Designing a Minibinder for an ASCH Domain-Containing Protein

The target is an ASCH domain-containing protein from Alphaproteobacteria.

Target sequence: MKSMSIWNPFASLIVKGFKLYETRTWAAPKSLIGQRIGIASTKCIQPGQRAHFDDPEFQRFYERLGLPDKLTDMPNGYMLGSAILEGVELMTPEFMAEVSDEEQAYGWWQEGFYAWRMTDPVEFEKPVQVKGAQGIWNWSAPDGIEAKGRQAPHPSQSADLRWGVRPA

Starting binder sequence: MNLTNAQRIRAGLPPKLTRRHLIIPINNLREDTGDIRAEVRRSGGDPELIASLERAIRDLDAALRRFQ

Computed backbone of the complex, before any changes:
């Protein structure tokens, strides 16, 4: 399975369905579009990761989710689950205007960057310890991995998608 | 009036230059440069580009250490 490493809590937010886009300065390879991608959390907590987690705008949305309130209490250095890389959007002003404040708080949004649309998130019942890598890397899932029940899109994000962030 | 940096930028104000507002973009750049280097290497890319990306990573790591 093609996989990528993401800082917590953002990796957890993707597999739980709270975060709909992974933000990068580079576009995903076209060959990955439509594929299910493994979502791993990074092991070492970085200073920028900590600073983002502590940002009041991020915490305004995150604190309502009932998720761990310390980075050290999250599953770091694990394959957490998977999602479908549905598409890649160039971050234009027009596109970013359609993205919720919550989604923007969960990523690095800047004109000219890329939003990797993640759909059909799956969270594993038990995270699998991994030694991740930079970029896109290959992971072989052990036998007998069980997923948690497939979740409907979370109301805080899916309500915008269900009704569309675009006015009728 | 406590505006966020996003609100300040929309109002034409300079962002607050706090440690948090400097370290987040530097660290994200370091990580994304690492990702790009890995993808260029996997694709059999130009060795001089790989070397340039490695130098950029070292400089970004050095910058991050100055915030510690």
């Amino acid at each position: 399975m093609k996989s990528m490493s993401i800082w917590n809590p953002f990796a957890s937010l993707i597999v739980k369905g709270f975060k709909l886009y992974e933000t990068r300065t580079w576009a995903a390879p076209k060959s990955l579009i439509g594929q299910r991608i493994g979502i791993a959390s990074t092991k070492c907590i970085q200073p920028g990761q900590r600073a983002h987690f502590d940002d009041p705008e991020f915490q305004r949305f995150y604190e309502r989710l009932g998720l761990p309130d310390k980075l050290t209490d999250m599953p770091n250095g694990y394959m957490l689950g998977s999602a479908i890389l549905e598409g890649v959007e160039l971050m234009t002003p027009e596109f970013m205007a359609e993205v919720s404040d919550e989604e923007q708080a969960y990523g690095w949004w800047q004109e000219g960057f890329y939003a990797w649309r993640m759909t059909d998130p799956v969270e594993f019942e038990k995270p699998v310890q991994v030694k991740g890598a930079q970029g896109i890397w290959n992971w072989s899932a052990p036998d007998g991995i069980e997923a948690k029940g497939r979740q409907a899109p979370h109301p805080s994000q899916s309500a915008d998608l269900r009704w569309g962030v675009r006015p009728a | 009036m406590n505006l966020t940096n996003a609100q300040r930028i929309r109002a034409g104000l300079p962002p607050k230059l706090t440690r948090r507002h400097l370290i987040i973009p530097i660290n994200n750049l370091r990580e994304d440069t690492g990702d790009i280097r890995a993808e260029v290497r996997r694709s059999g890319g130009d060795p001089e580009l790989i070397a340039s990306l490695e130098r950029a990573i070292r400089d970004l790591d050095a910058a991050l250490r100055r915030f510690q």

All structures and binding effects described here are inferred by computation rather than observed in experiments.

1. Problem: The starting binder is the first template, meaning the best design so far. What happens to predicted affinity when I23F is introduced? Solution: It falls sharply. I23, in the binder's second helix, rests against target P47, but with phenylalanine the binder cannot be placed reliably on the target. The ring may be too bulky here, though no dependable contacts are available to show why. The template keeps I23.

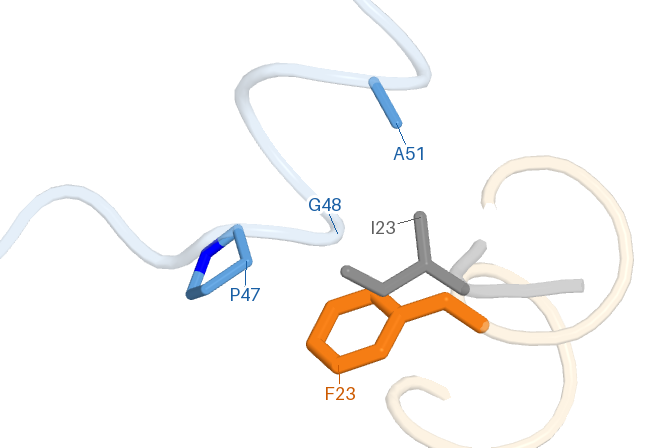
I23F near target P47, G48 and A51, with the old side chain gray, the new one orange and target residues blue. Dashes in these pictures mark polar contacts in a single prediction; the text goes by what most predictions agree on, which may be fewer bonds.

2. Problem: Is the combination of H21K, N27D and E31Q an upgrade? Solution: Yes, a predicted upgrade, and it becomes the template. All three changes lie in the second helix. Position 21 has no stable target contact before or after. D27, like the asparagine, touches target W7 and G48 and hydrogen-bonds to the G48 backbone. Q31 stays against W7 but loses the hydrogen bond to target Q134, as does the backbone of binder D35. Meanwhile, binder I23 reaches target A51, and binder R30 hydrogen-bonds to target Q46. No single change can be credited.

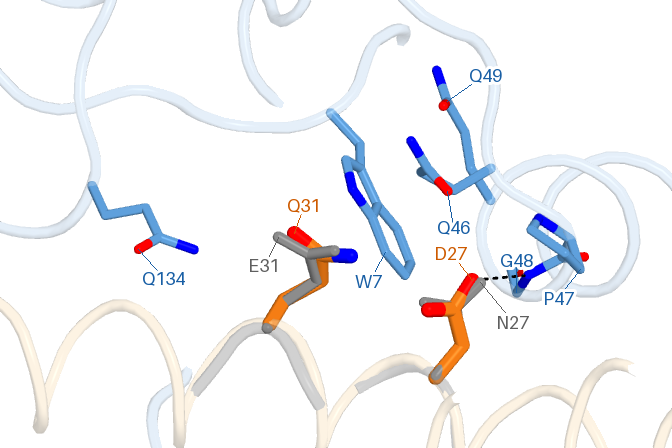
N27D and E31Q with target W7, Q46, G48 and Q134.

3. Problem: Where does the P25V candidate land relative to the template? Solution: Above it in predicted binding, so V25 is carried forward. Both side chains lie against target W108. Proline lacks the backbone NH that helps hold a helix together, so valine may let the second helix settle better while keeping a nonpolar contact. Farther away, binder T4 and the N5 backbone now engage target E57, and binder A6 meets target D101.

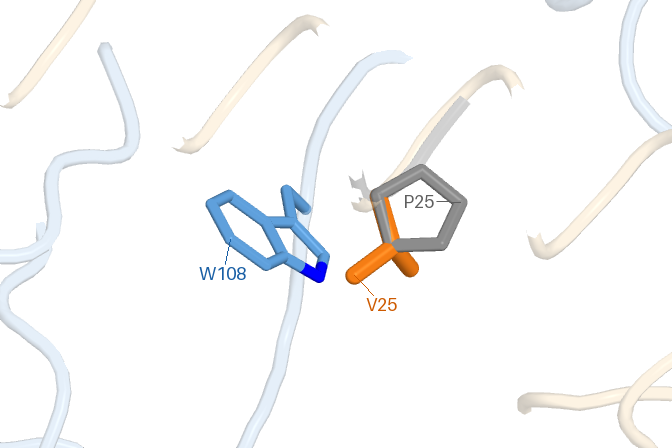
P25V beside target W108.

4. Problem: Does E39M make the binder stick better to the target? Solution: No, predicted binding stays roughly where it was. In the second helix, E39 touches target W26 and I136 and hydrogen-bonds to the I136 backbone. Methionine gives up that bond but extends its contacts to target P29 and G135, while binder I9 loses touch with target W109. The gains and losses may cancel. E39 stays.

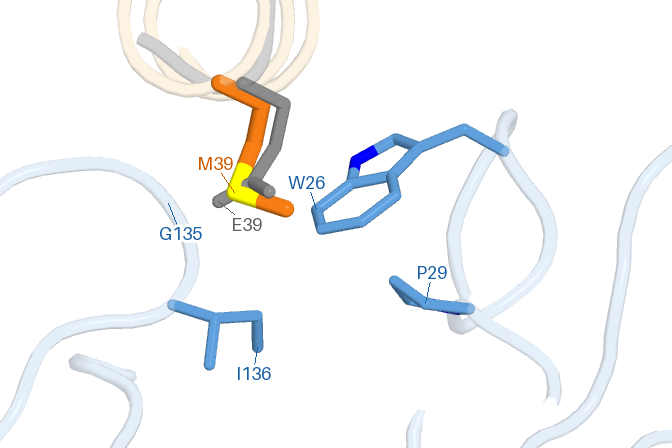
E39M among target W26, P29, G135 and I136.

5. Problem: Does the A11L candidate hold onto the target as well as the template does? Solution: Yes, it is predicted to hold about as well. Neither residue at this first-helix position makes a lasting target contact, so the larger side chain appears to have nothing to grip. Binder R10 loses its hydrogen bond to the backbone of target A97, at no evident cost. The template keeps A11.

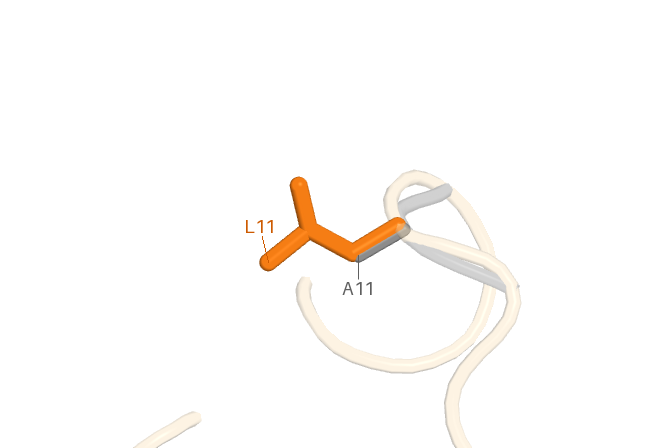
A11L, with no target residue close enough to be drawn.

6. Problem: Does N28I reduce the binder's affinity for the target? Solution: No, predicted affinity increases, and I28 joins the template. This second-helix position touches target W7 and W108 before and after, and a hydrophobic side chain probably suits those aromatic rings better than a polar amide. Binder L17 and K21 also come against W108 as L29 leaves it, and K21 forms a salt bridge with target E57.

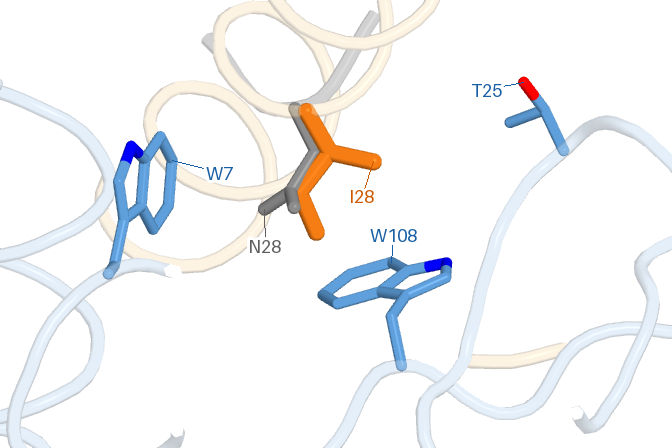
N28I with target W7, T25 and W108.

7. Problem: What happens to modelled affinity when Q7E is introduced? Solution: It holds steady. Neither glutamine nor glutamate at this first-helix position engages the target consistently, so the added negative charge seems to find no partner. Q7 is retained.

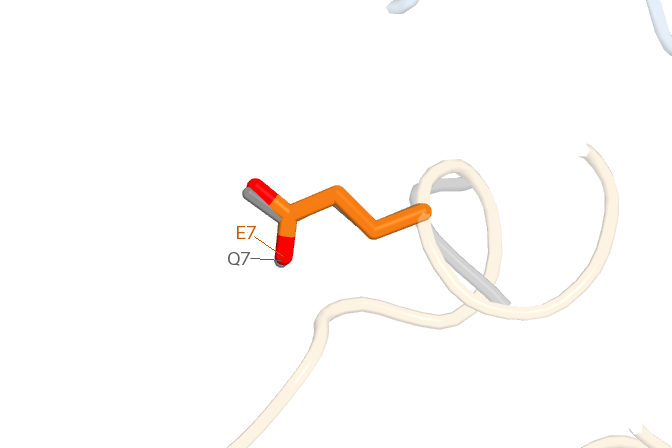
Q7E, with no target residue near enough to appear.

8. Problem: Is R30N an upgrade? Solution: No, it is a predicted downgrade, and R30 stays. The long arginine reaches from the second helix to hydrogen-bond with target Q46, whereas asparagine finds no stable partner. Binder R20 also loses contact with target D54, although binder L53 gains one with target T25. These shifts do not establish the cause, and asparagine's weak preference for helices may contribute.

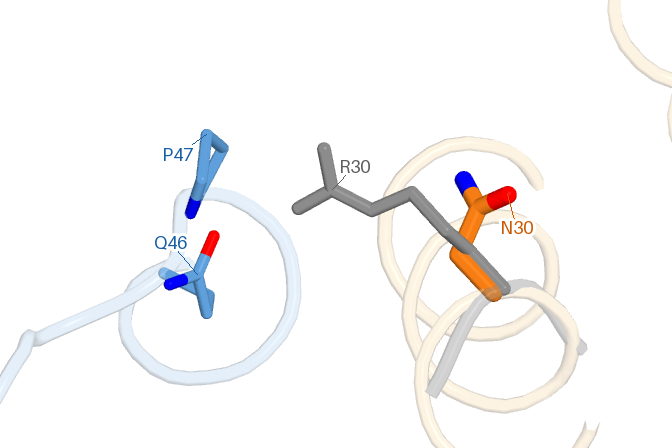
R30N near target Q46 and P47.

9. Problem: Where does the I28F candidate land relative to the template? Solution: On par in predicted binding, so I28 remains. The binder's new ring keeps contact with target W108, leaves W7, and reaches T23, R24 and F113. Binder D32 gains a salt bridge with target R24 and a hydrogen bond to W26, but both D32 and binder D35 lose their packing against W26. The site appears to accept a larger hydrophobic group by rearranging, without net benefit.

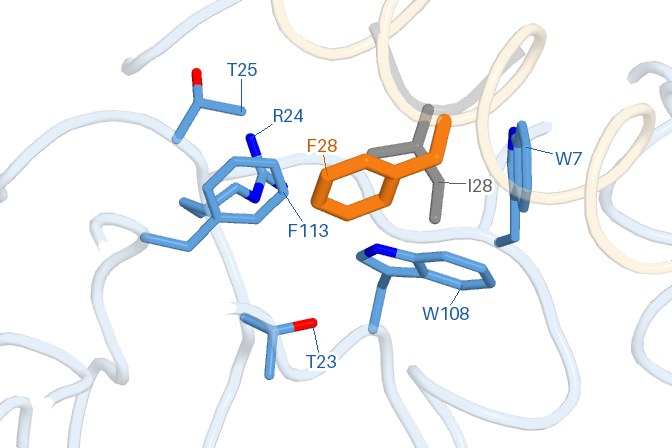
I28F among target W7, T23, R24, W108 and F113.

10. Problem: Do I24M, D27E and R37Y together make the binder stick better? Solution: No, predicted binding is far worse, and the template keeps none of these second-helix changes. M24 preserves the isoleucine's contacts with target A51, H52 and W108. E27 preserves the aspartate's contacts with target W7 and G48 and adds Q46, while binder R30 loses its hydrogen bond to Q46. Y37 loses the arginine's hydrogen bond to target Q134 and gains nothing stable. The missing polar contacts may matter, but they do not clearly explain so large a drop or single out one change.

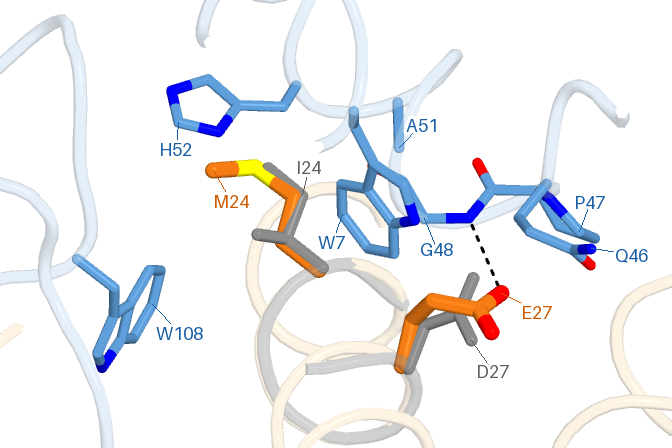
D27E and I24M with target W7, Q46, G48, A51, H52 and W108.

11. Problem: Does the I28L candidate hold onto the target as well as the template does? Solution: Yes, just as well in the prediction, and I28 is kept. Leucine stays against target W108 but no longer touches W7. Since isoleucine, phenylalanine and leucine fare alike, and asparagine fares less well, a hydrophobic side chain beside W108 seems more important than its exact shape.

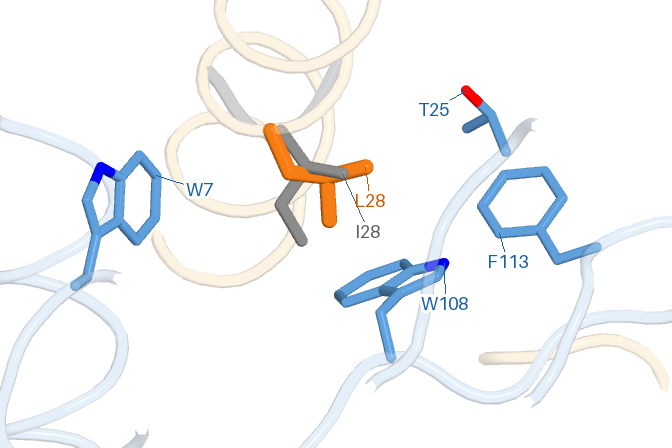
I28L with target W7, T25, W108 and F113.

12. Problem: Does L17F reduce the binder's affinity for the target? Solution: No, computed affinity seems steady. Position 17, in the loop between the binder's first two helices, leans on target W108 with either side chain. The aromatic ring finds no further partner, which suggests that leucine already supplies what this spot can use. L17 stays.

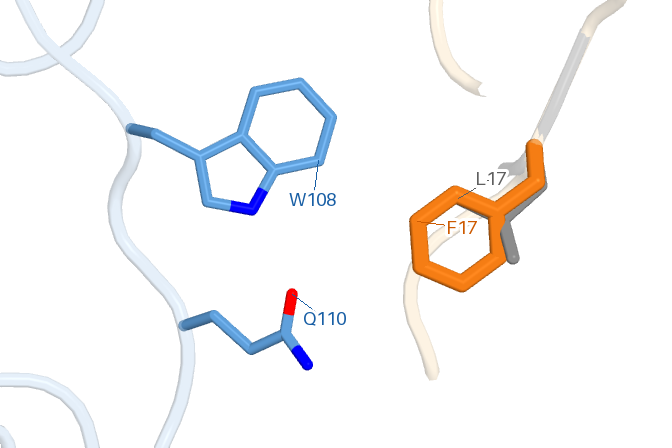
L17F near target W108 and Q110.

13. Problem: What happens to predicted affinity when G34N is introduced? Solution: It is essentially unchanged. G34, in the second helix, only grazes target Q134, while asparagine sits against it and forms a hydrogen bond. Such a bond may gain little if it merely replaces bonds to water. The template keeps G34.

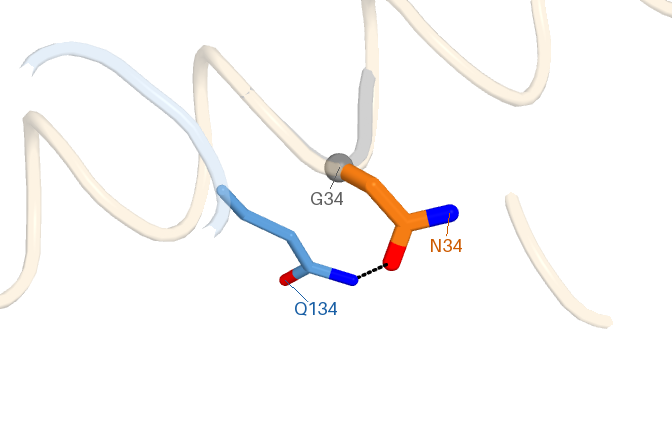
G34N beside target Q134.

14. Problem: Is N5R an upgrade? Solution: Yes, a predicted upgrade, and R5 enters the template. N5, at the start of the first helix, has by now only a glancing contact with target E57. R5 hydrogen-bonds to E57 through its own backbone, lies against target W108, and hydrogen-bonds to the backbone of target W109. Arginine's length and flat, charged tip suit both an aromatic ring and a backbone carbonyl, so it plausibly anchors this end of the binder.

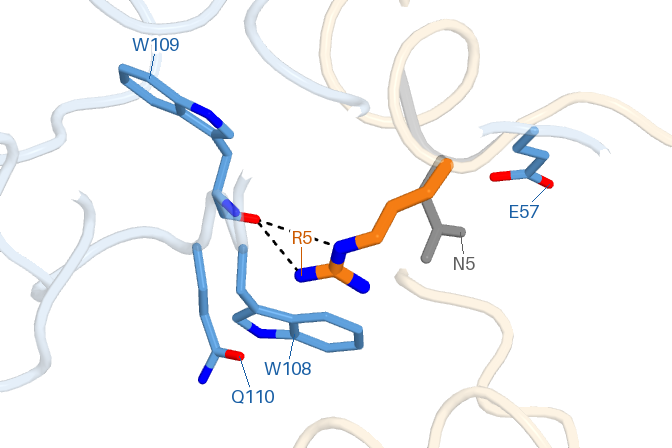
N5R with target E57, W108, W109 and Q110.

15. Problem: Where does the R30F candidate land relative to the template? Solution: About level in predicted binding, so R30 is retained. Phenylalanine loses the hydrogen bond to target Q46 and makes no lasting contact in its place. Because R30N loses the same bond and fares worse, that bond alone is unlikely to explain the earlier decline. Phenylalanine may support the helix better than asparagine, but the contacts leave this unresolved.

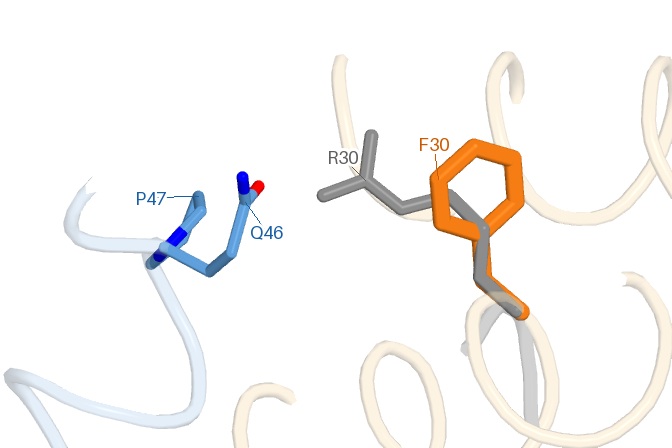
R30F near target Q46 and P47.

16. Problem: Does D35A make the binder stick better to the target? Solution: No, modelled binding stays about the same. From the second helix, D35 forms a salt bridge with target R24, touches W26 and G135, and hydrogen-bonds to the G135 backbone. Alanine keeps only the W26 contact. Its strong helix preference, or relief from partly burying a charge, may offset the losses. D35 stays.

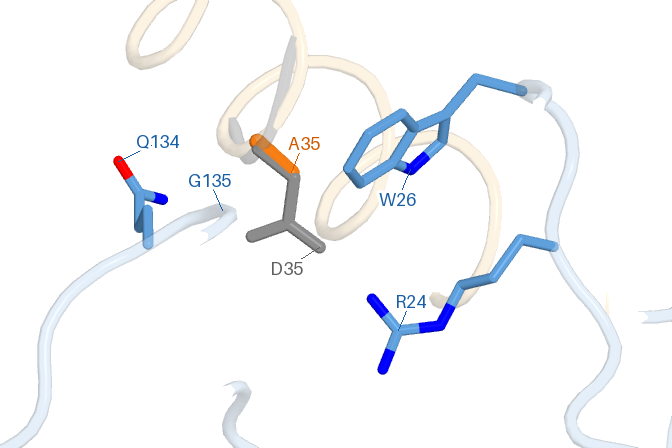
D35A with target R24, W26, Q134 and G135.

17. Problem: Does the D35Y candidate hold onto the target as well as the template does? Solution: No, it is predicted to hold less well, and D35 again stays. Tyrosine touches target W26 and G135 but loses the salt bridge and hydrogen bond. Alanine loses these without penalty, so bulk is the likelier problem. In keeping with this, binder R37 and A38 lose their contacts with target Q134, and binder E39 comes away from W26.

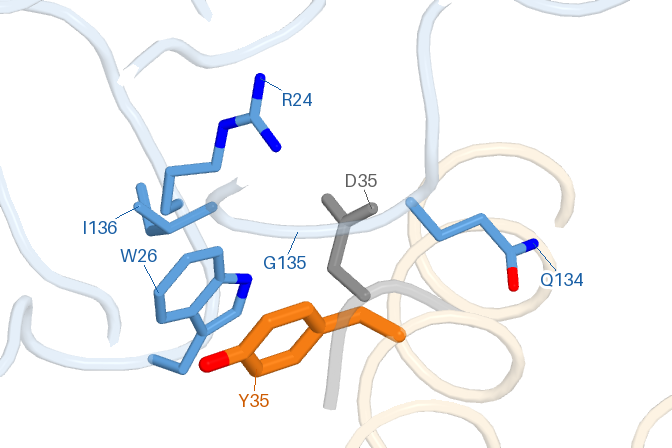
D35Y with target R24, W26, Q134, G135 and I136.

18. Problem: Do R5F, I36M and E39K together reduce the binder's affinity? Solution: Yes, predicted affinity drops steeply, and the template stands. F5 merely brushes target W109, giving up the arginine's hydrogen bonds and W108 contact, while binder A6 leaves target D101 and Q104. In the second helix, M36 loses target W26, and K39 loses both W26 and I136. Two separate patches appear to loosen at once, so the loss cannot be assigned to one change.

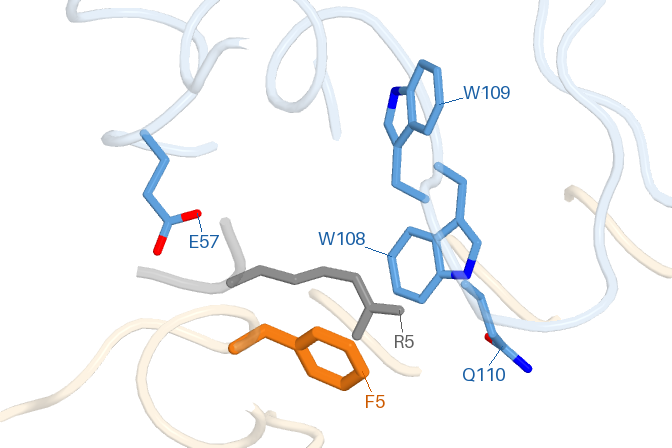
R5F with target E57, W108, W109 and Q110.

The best design is the template from candidate 14, carrying N5R, H21K, P25V, N27D, N28I and E31Q. Its interface is modelled with confidence, and it is predicted to bind far better than the starting binder.

Final binder sequence: MNLTRAQRIRAGLPPKLTRRKLIIVIDILRQDTGDIRAEVRRSGGDPELIASLERAIRDLDAALRRFQ

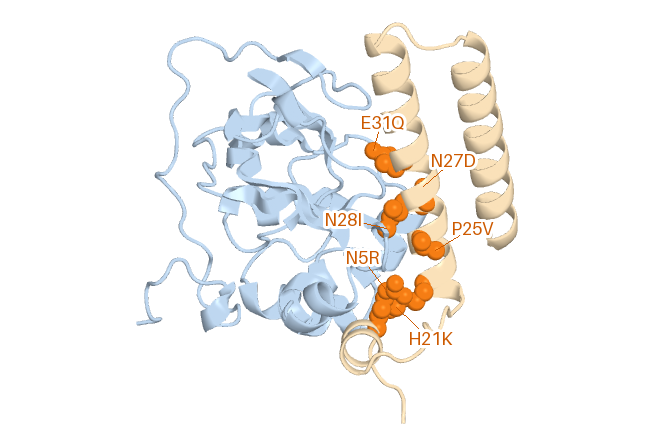
The whole final complex, with the target pale blue, the binder pale orange and side chains that differ from the start shown as orange spheres.

The predictions favor a binder that surrounds target W108 with nonpolar surface, supplied here by binder L17, I24, V25 and I28. Position 28 accepts isoleucine, leucine or phenylalanine, and position 25 does better with valine than proline. Arginine is favored at binder position 5, where it reaches target E57, W108 and W109. Nearby, binder K21 pairs with target D55 and E57, and binder R10 with target D101, though neither pairing is tested alone.

Along the rest of the second helix, the favored design sets a compact hydrophobic I23 against target P47 and A51, D27 against W7 and G48, and D32, D35, I36 and E39 around target W26. Position 35 does best with a small side chain, charged or not, while position 39 tolerates methionine. The predictions argue against phenylalanine at 23, tyrosine at 35, asparagine at 30, and the combinations I24M/D27E/R37Y and R5F/I36M/E39K. They show no gain from the changes tried at positions 7 and 11, which lack stable target contact, or from an extra hydrogen bond at 34.